We start with an antibody Fv modelled against a bacterial methylated-DNA--[protein]-cysteine S-methyltransferase. Every structure and every verdict on binding here comes from computation, and none is measured.

The target reads: MEIAPTLFQKRVYNFVRTIPKGKTMSYAQVAEAIGRPRAYRAVGNALNRNPYILEVPCHRVIRSDGSIGGFNSGTARKKTLLRAEGAI

The starting design reads: VH: QVQLVQSGAEVKKPGSSVKVSCKASGYRFSITSISWVRQAPGQGLEYLGIILIIFDDTNYNEKFKGRVTITADKSTSTAYMELSSLRSEDTAVYYCARVLYSAVEERGAEDVWGQGTMVTVSS VL: DVVMTQSPLSLPVTLGQPASISCRSSQSVPEKFGLTRLYWFQQRPGQSPRRLIYEVSNRDSGVPDRFSGSGSGTDFTLKISRVEAEDVGVYYCMQAEFFPPTFGQGTKLEIK

Predicted starting complex, target first:
Amino acid sequence: MEIAPTLFQKRVYNFVRTIPKGKTMSYAQVAEAIGRPRAYRAVGNALNRNPYILEVPCHRVIRSDGSIGGFNSGTARKKTLLRAEGAI
Amino acid sequence: QVQLVQSGAEVKKPGSSVKVSCKASGYRFSITSISWVRQAPGQGLEYLGIILIIFDDTNYNEKFKGRVTITADKSTSTAYMELSSLRSEDTAVYYCARVLYSAVEERGAEDVWGQGTMVTVSS
Amino acid sequence: DVVMTQSPLSLPVTLGQPASISCRSSQSVPEKFGLTRLYWFQQRPGQSPRRLIYEVSNRDSGVPDRFSGSGSGTDFTLKISRVEAEDVGVYYCMQAEFFPPTFGQGTKLEIK
Repeated sequence: MEIAPTLFQKRVYNFVRTIPKGKTMSYAQVAEAIGRPRAYRAVGNALNRNPYILEVPCHRVIRSDGSIGGFNSGTARKKTLLRAEGAI
Repeated sequence: QVQLVQSGAEVKKPGSSVKVSCKASGYRFSITSISWVRQAPGQGLEYLGIILIIFDDTNYNEKFKGRVTITADKSTSTAYMELSSLRSEDTAVYYCARVLYSAVEERGAEDVWGQGTMVTVSS
Repeated sequence: DVVMTQSPLSLPVTLGQPASISCRSSQSVPEKFGLTRLYWFQQRPGQSPRRLIYEVSNRDSGVPDRFSGSGSGTDFTLKISRVEAEDVGVYYCMQAEFFPPTFGQGTKLEIK
């Protein structure tokens, strides 16, 4: 059963799917890109709830200081995915 | 105010190249995309390609691949489209447009189009 | 490429009457992650295109509520409930789910 995302979540997911393999963006950059520049915590929450794992590459969104940040499948898996893509 | 201002009209000979500029203002250029679309006289709209500026990542319509190059200069907030090996059928108005995927209903500027640049290719 | 076919291509309308423009795609434009990347643009004489409707049915800022969009799959419609003189121009649908984005041929709306 598909979970129905909020409009904000839909915006986040549809934007994040445009981040190319091997590249990353910060939560703040994503928030700015979707027209909500102050909503970076909400971006983080939306990505943590992401029901479309790997289809929406939420692992490509990291903290602005370069640290990995959270991931609903754990930070070790996020780091592994980023390394496999050449992003880190 | 979000604005895209393009370079002026050009008259070119077949076989030459043209480079059209698109200067952005009123928003943070580096985190958006710029697409290029053309319109031949009396015709519809045709997509050339797009640059994801933060990544310097481009995707070109296969019809123009090999002839079109899209670049961006973050320091001047300017995107460029260069079309080589010009033919008479390349005569068109060339538009740049800002692309905001999934964010268009939120605050801030919506998709914004440049004023267009007429490129005339004649012998 | 996904072919977008508009109907009609020429649409003369009496002021105050409704107008309807059909856009049909050669393959389904699916809903992905809750959104369908189908758009409508207006191009007034001598001007750049202007986005009217994003993601099938959402009006852009400043677009009058007499404009509405609907549809899914392969069939999409733009409606103007009461045409005004300022509505003269060419209307384009565009899909942006599949690269390259492709436009319909355009529908020229004129006041008769």

Numbering runs sequentially along each chain, and I call the antibody's residues heavy or light. Heavy F55 lies across a target loop at I19, P20, K23, T24 and M25, while heavy Y101 rests against target F15 and T18. Light F33 nestles among target N14, R17, Y52, E55 and V56. Salt bridges link heavy R28 to target E32, heavy E106 to target R36, light E55 to target R11, and light E97 to target R17. We compare each variant with the parent, meaning the best design so far.

## Variant 1

Here T to G at heavy position 32, K to R at light 32 and R to Q at light 37 keep predicted binding steady. Heavy 32 has no lasting contact either way, and light 32 retains its backbone hydrogen bond to target N14. Light 37 loses its own bond to that residue, but also removes a positive charge near target R17, so the effects may cancel. The parent stays.

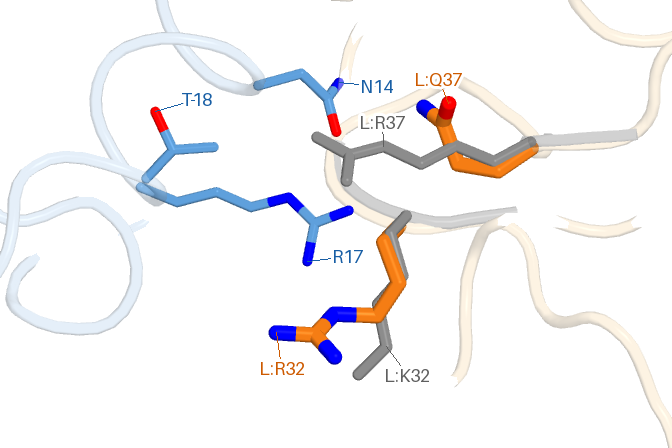
K to R at light 32 and R to Q at light 37, with old side chains gray, new ones orange, and target N14, R17 and T18 blue. Each close-up shows one of several predicted models, with close polar atoms joined by dashes; a bond that most other predictions lack is treated as absent in the text.

## Variant 2

As a result of Y to L at heavy position 101, L to T at light 35 and R to L at light 37, predicted affinity is lost. The original residues all meet one target helix, between K10 and T18. The variant cannot be placed reliably, and we cannot blame any single edit.

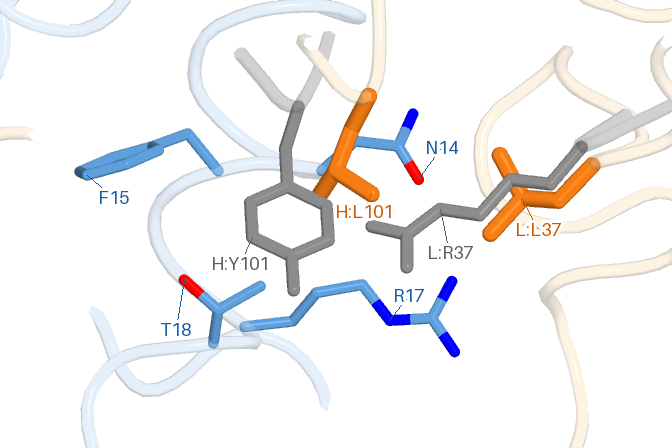
Y to L at heavy 101 and R to L at light 37, with target N14, F15, R17 and T18.

## Variant 3

With E to G at heavy position 106, modelled binding resembles the parent's. The salt bridge to target R36 disappears, and glycine only grazes target R11. That bridge seems dispensable here, though the edit is not kept.

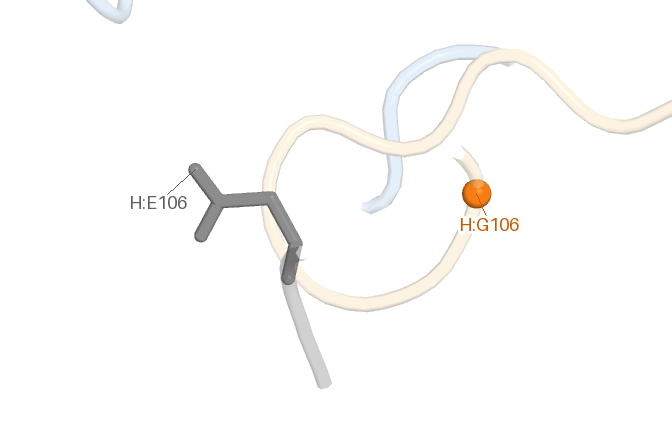
E to G at heavy 106, with the old binder laid onto the new pose.

## Variant 4

Here D to W at heavy position 57 leaves computed binding about level. Tryptophan lies against target P20, which aspartate only brushed, but heavy I31 loses target A33 and light L35 loses target K10. The gain and losses may offset each other, and we keep the parent.

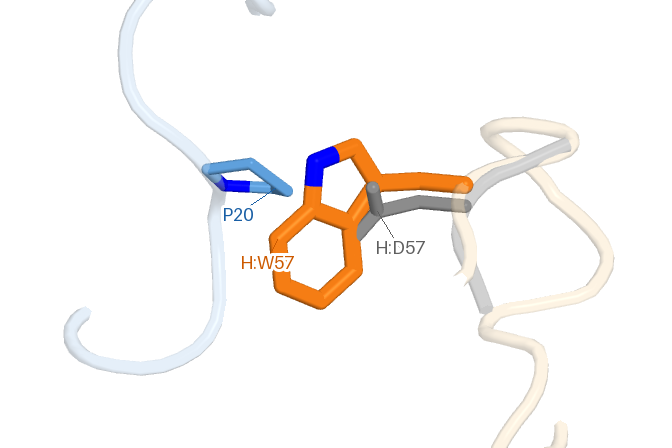
D to W at heavy 57, beside target P20.

## Variant 5

As a result of E to K at heavy position 105, expected affinity falls. The glutamate has no stable partner and the variant has no dependable pose, so contacts do not explain the drop.

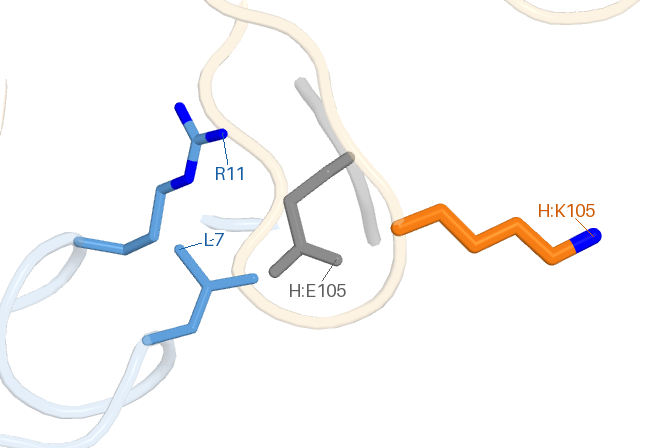
E to K at heavy 105, with target L7 and R11.

## Variant 6

With E to Y at light position 97, predicted binding trails far behind the parent's. Glutamate pairs with target R17, and with tyrosine the docking becomes uncertain. A bulky, neutral ring probably leaves that arginine short of a countercharge.

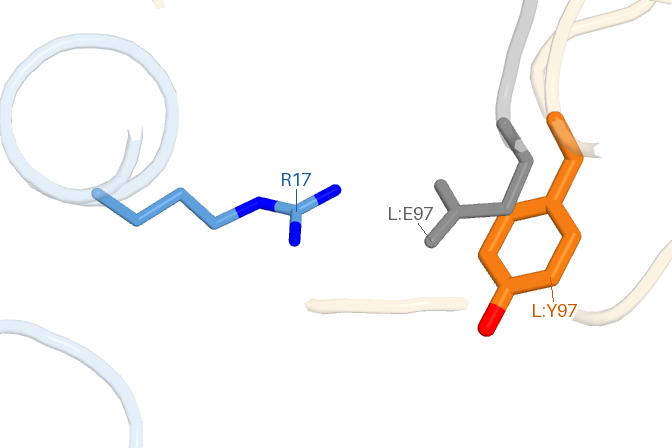
E to Y at light 97, with target R17.

## Variant 7

Here R to K at light position 37 lowers modelled binding. Arginine donates a hydrogen bond to the backbone of target N14, while the lysine variant finds no convincing placement. Glutamine gives up that bond in variant 1 without an overall penalty, so perhaps lysine suffers by losing it while keeping a positive charge near target R17.

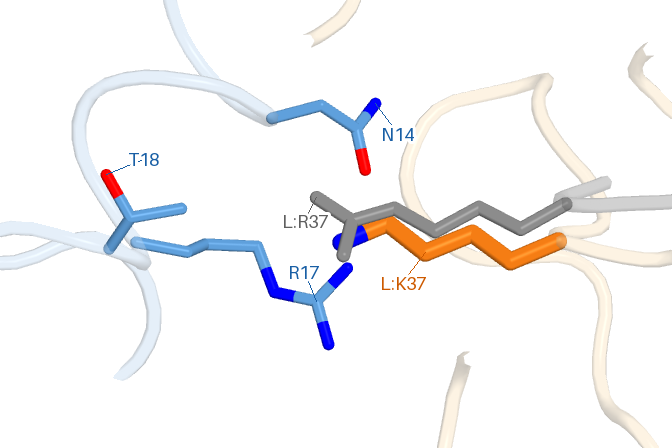
R to K at light 37, with target N14, R17 and T18.

## Variant 8

As a result of L to A at light position 35, computed affinity drops. Leucine covers target K10, R11 and N14 along the helix. Alanine is probably too short to do the same, although its pose is too uncertain to tell us.

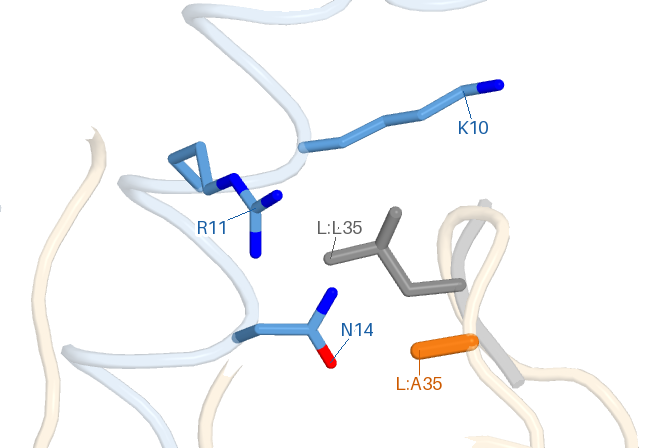
L to A at light 35, with target K10, R11 and N14.

## Variant 9

With R to G at heavy position 107, expected binding is much like the parent's. A glancing contact with target G35 goes, and light G34 gains a backbone hydrogen bond to target K10. The arginine appears to add little, and the starting design remains our parent.

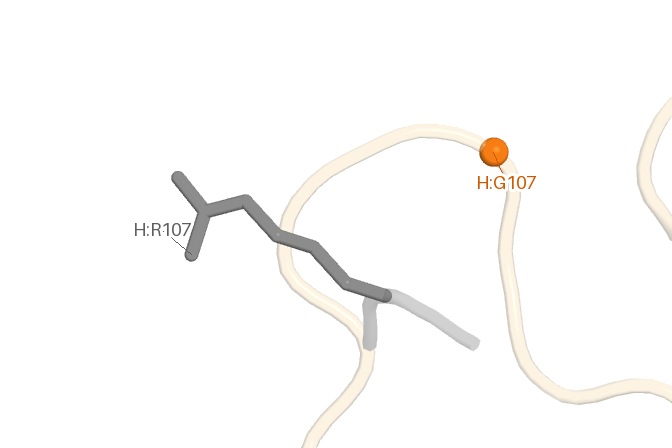
R to G at heavy 107, with the old binder superimposed on the new pose.

## Variant 10

Here F to E at heavy position 55, A to M at heavy 103 and E to L at heavy 105 sharply lower predicted binding, and no trustworthy pose emerges. A charge may suit the target's I19, P20 and M25 patch poorly, and methionine may crowd target I34 where alanine fits. We cannot separate these effects.

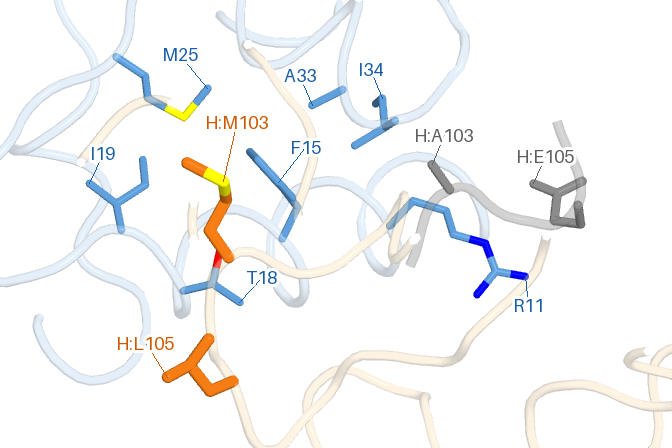
A to M at heavy 103 and E to L at heavy 105, laid onto the parent's pose, with target residues including R11, F15, A33 and I34.

## Variant 11

As a result of L to Q at heavy position 52, predicted affinity is gained. Leucine leans on target P20, whereas glutamine forms a hydrogen bond with target T18. This suggests that the end of the target helix offers a polar partner that leucine cannot use. This variant becomes the parent.

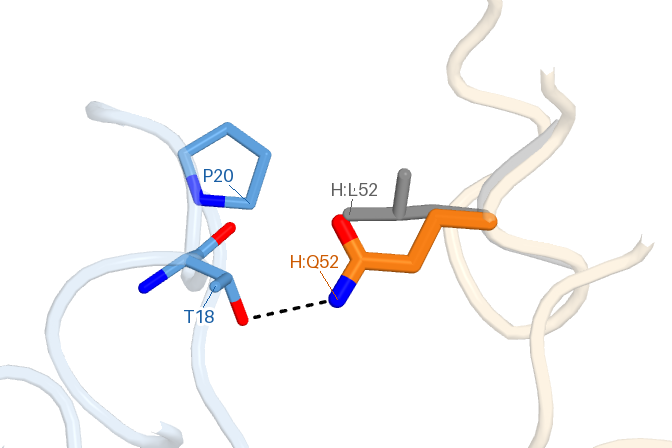
L to Q at heavy 52, with target T18 and P20.

## Variant 12

With I to F at heavy position 54, E to K at heavy 105 and K to R at light 32, computed binding resembles the parent's. Phenylalanine makes fuller contact with target M25 and Q29. However, heavy 105 loses the salt bridge it makes to target R36 in this parent, and light 32 trades its backbone hydrogen bond to target N14 for a like charge near target R17. These changes may balance out, and none is carried forward.

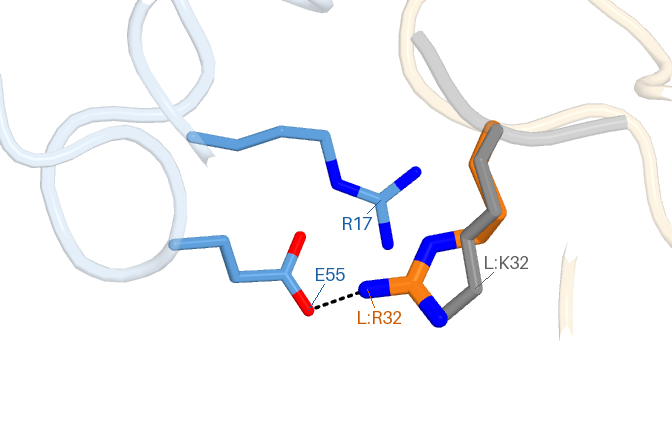
K to R at light 32, with target R17 and E55.

## Variant 13

Here F to E at light position 33 greatly lowers expected binding. The ring sits among target N14, R17, Y52, E55 and V56, and without it the complex cannot be modelled with confidence. Glutamate probably forfeits that packing, and may also repel target E55.

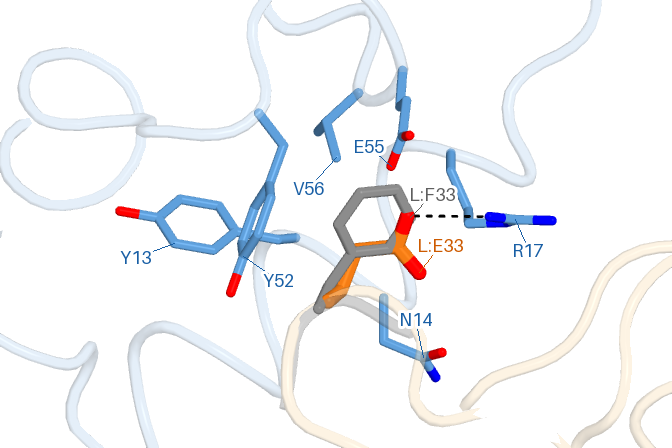
F to E at light 33, with target Y13, N14, R17, Y52, E55 and V56.

## Variant 14

As a result of V to D at heavy position 104, E to G at heavy 106 and R to G at heavy 107, modelled affinity rises. Valine's packing against target R11 and I34 gives way to an aspartate salt bridge with target R36. The glycines replace residues with no lasting contact in this parent, and just skim target R11.

Nearby, heavy S102 gains a backbone hydrogen bond to target R11, and heavy A103 meets target R36. Each glycine alone makes little difference in the starting design, so they may be helping the loop present the aspartate, but no variant tests the aspartate alone. All three edits enter the parent.

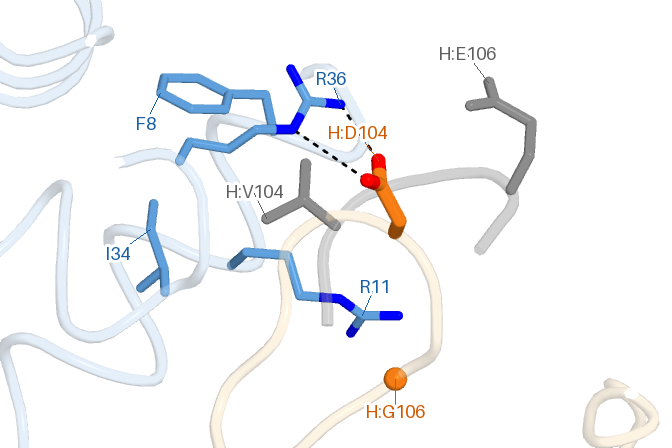
V to D at heavy 104 and E to G at heavy 106, with target F8, R11, I34 and R36.

## Variant 15

With Q to N at heavy position 52, I to N at heavy 54 and F to D at heavy 55, predicted binding falls far short of the parent's. The pose is unreliable, but the shorter amide at heavy 52 may miss target T18, and the other two edits remove nonpolar surface facing target M25. As in variant 10, an acid at heavy 55 accompanies a large loss, again alongside other edits.

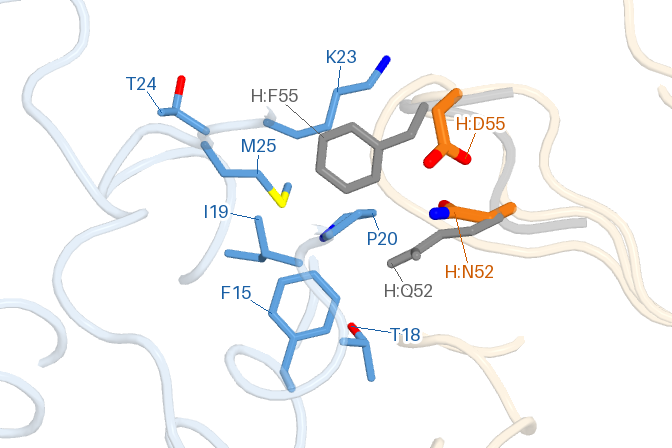
F to D at heavy 55 and Q to N at heavy 52, with target residues including T18, I19, P20, K23 and M25.

## Variant 16

Here I to F at heavy position 54 raises computed binding. Isoleucine scarcely reaches target M25 and Q29, while the larger ring settles against both, and heavy A103 gains contact with target I34. Fuller packing is the likely benefit, which the accompanying edits or the different parent may mask in variant 12. We carry this edit forward.

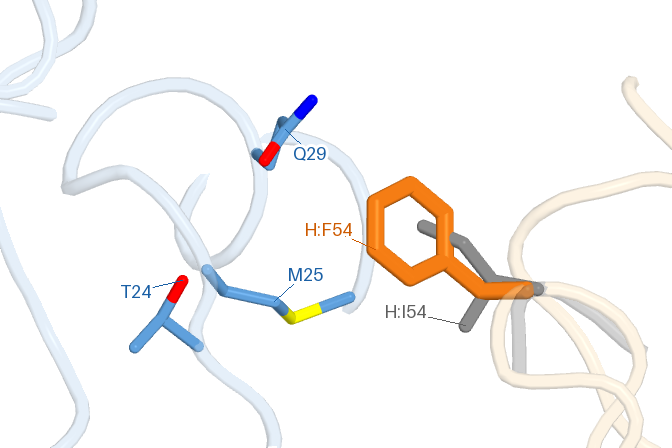
I to F at heavy 54, with target T24, M25 and Q29.

## Variant 17

As a result of G to E at heavy position 106, predicted affinity is lost. Either residue only brushes target R11, but heavy Y101 loses contact with target N14, hinting at an indirect effect on loop shape. The two residues perform alike in variant 3, so the preference seems to depend on the surrounding sequence. Glycine stays.

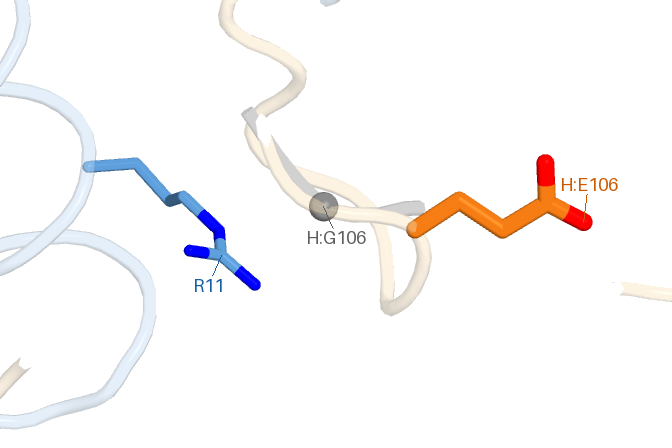
G to E at heavy 106, with target R11.

## Variant 18

With Q to L at heavy position 52, D to V at heavy 104 and K to R at light 32, modelled binding trails the parent's. These positions lose, respectively, the hydrogen bond to target T18, the salt bridge to target R36 and the backbone hydrogen bond to target N14, leaving only faint contacts. Heavy A103 also leaves target I34. A new hydrogen bond from light R37 to target N14 apparently cannot compensate, and the parent stays.

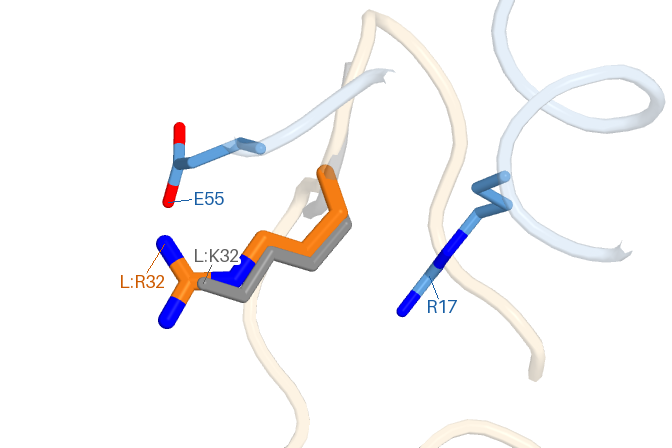
K to R at light 32, shown with target R17 and E55.

## What the target wants

The best design overall is variant 16: VH: QVQLVQSGAEVKKPGSSVKVSCKASGYRFSITSISWVRQAPGQGLEYLGIIQIFFDDTNYNEKFKGRVTITADKSTSTAYMELSSLRSEDTAVYYCARVLYSADEGGGAEDVWGQGTMVTVSS VL: DVVMTQSPLSLPVTLGQPASISCRSSQSVPEKFGLTRLYWFQQRPGQSPRRLIYEVSNRDSGVPDRFSGSGSGTDFTLKISRVEAEDVGVYYCMQAEFFPPTFGQGTKLEIK

It differs from the start at heavy Q52, F54, D104, G106 and G107. Its predicted binding is far better than the starting design's, and confidence in its modelled interface is moderate.

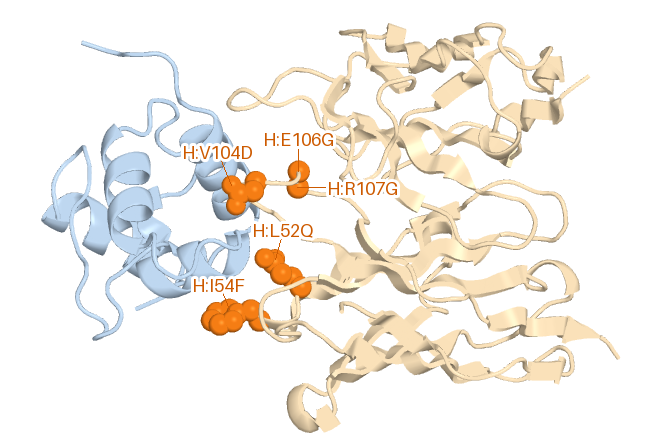
The whole final complex, with the target pale blue, the binder pale orange, and side chains that differ from the start as orange spheres.

The predictions favor aromatic rings on two target patches: heavy F54 and F55 over the surface formed by I19, P20, M25 and Q29, and light F33 against R17, Y52, E55 and V56. Along the target helix from K10 to T18, they favor keeping heavy Y101 and the nonpolar bulk of light L35, with glutamine at heavy 52 to hydrogen-bond to target T18.

They also favor acids placed to meet the target's arginines. Light E97 at target R17 has the clearest support, while heavy D104 at target R36 is supported only in combination with other edits. In that same heavy loop, glycine is preferred to glutamate at 106 in the final setting. Light E55 at target R11, and heavy R28 and I31 around target E32, are present from start to finish but are never varied.

The predictions argue against an acid at light 33 and probably at heavy 55, against trimming light 35 to alanine, and against giving up the acid at light 97. Lysine also does worse as a single edit at light 37 or heavy 105. And since a new contact can come with losses elsewhere, as at heavy 57, they favor edits that add an interaction while leaving the rest of the interface in place.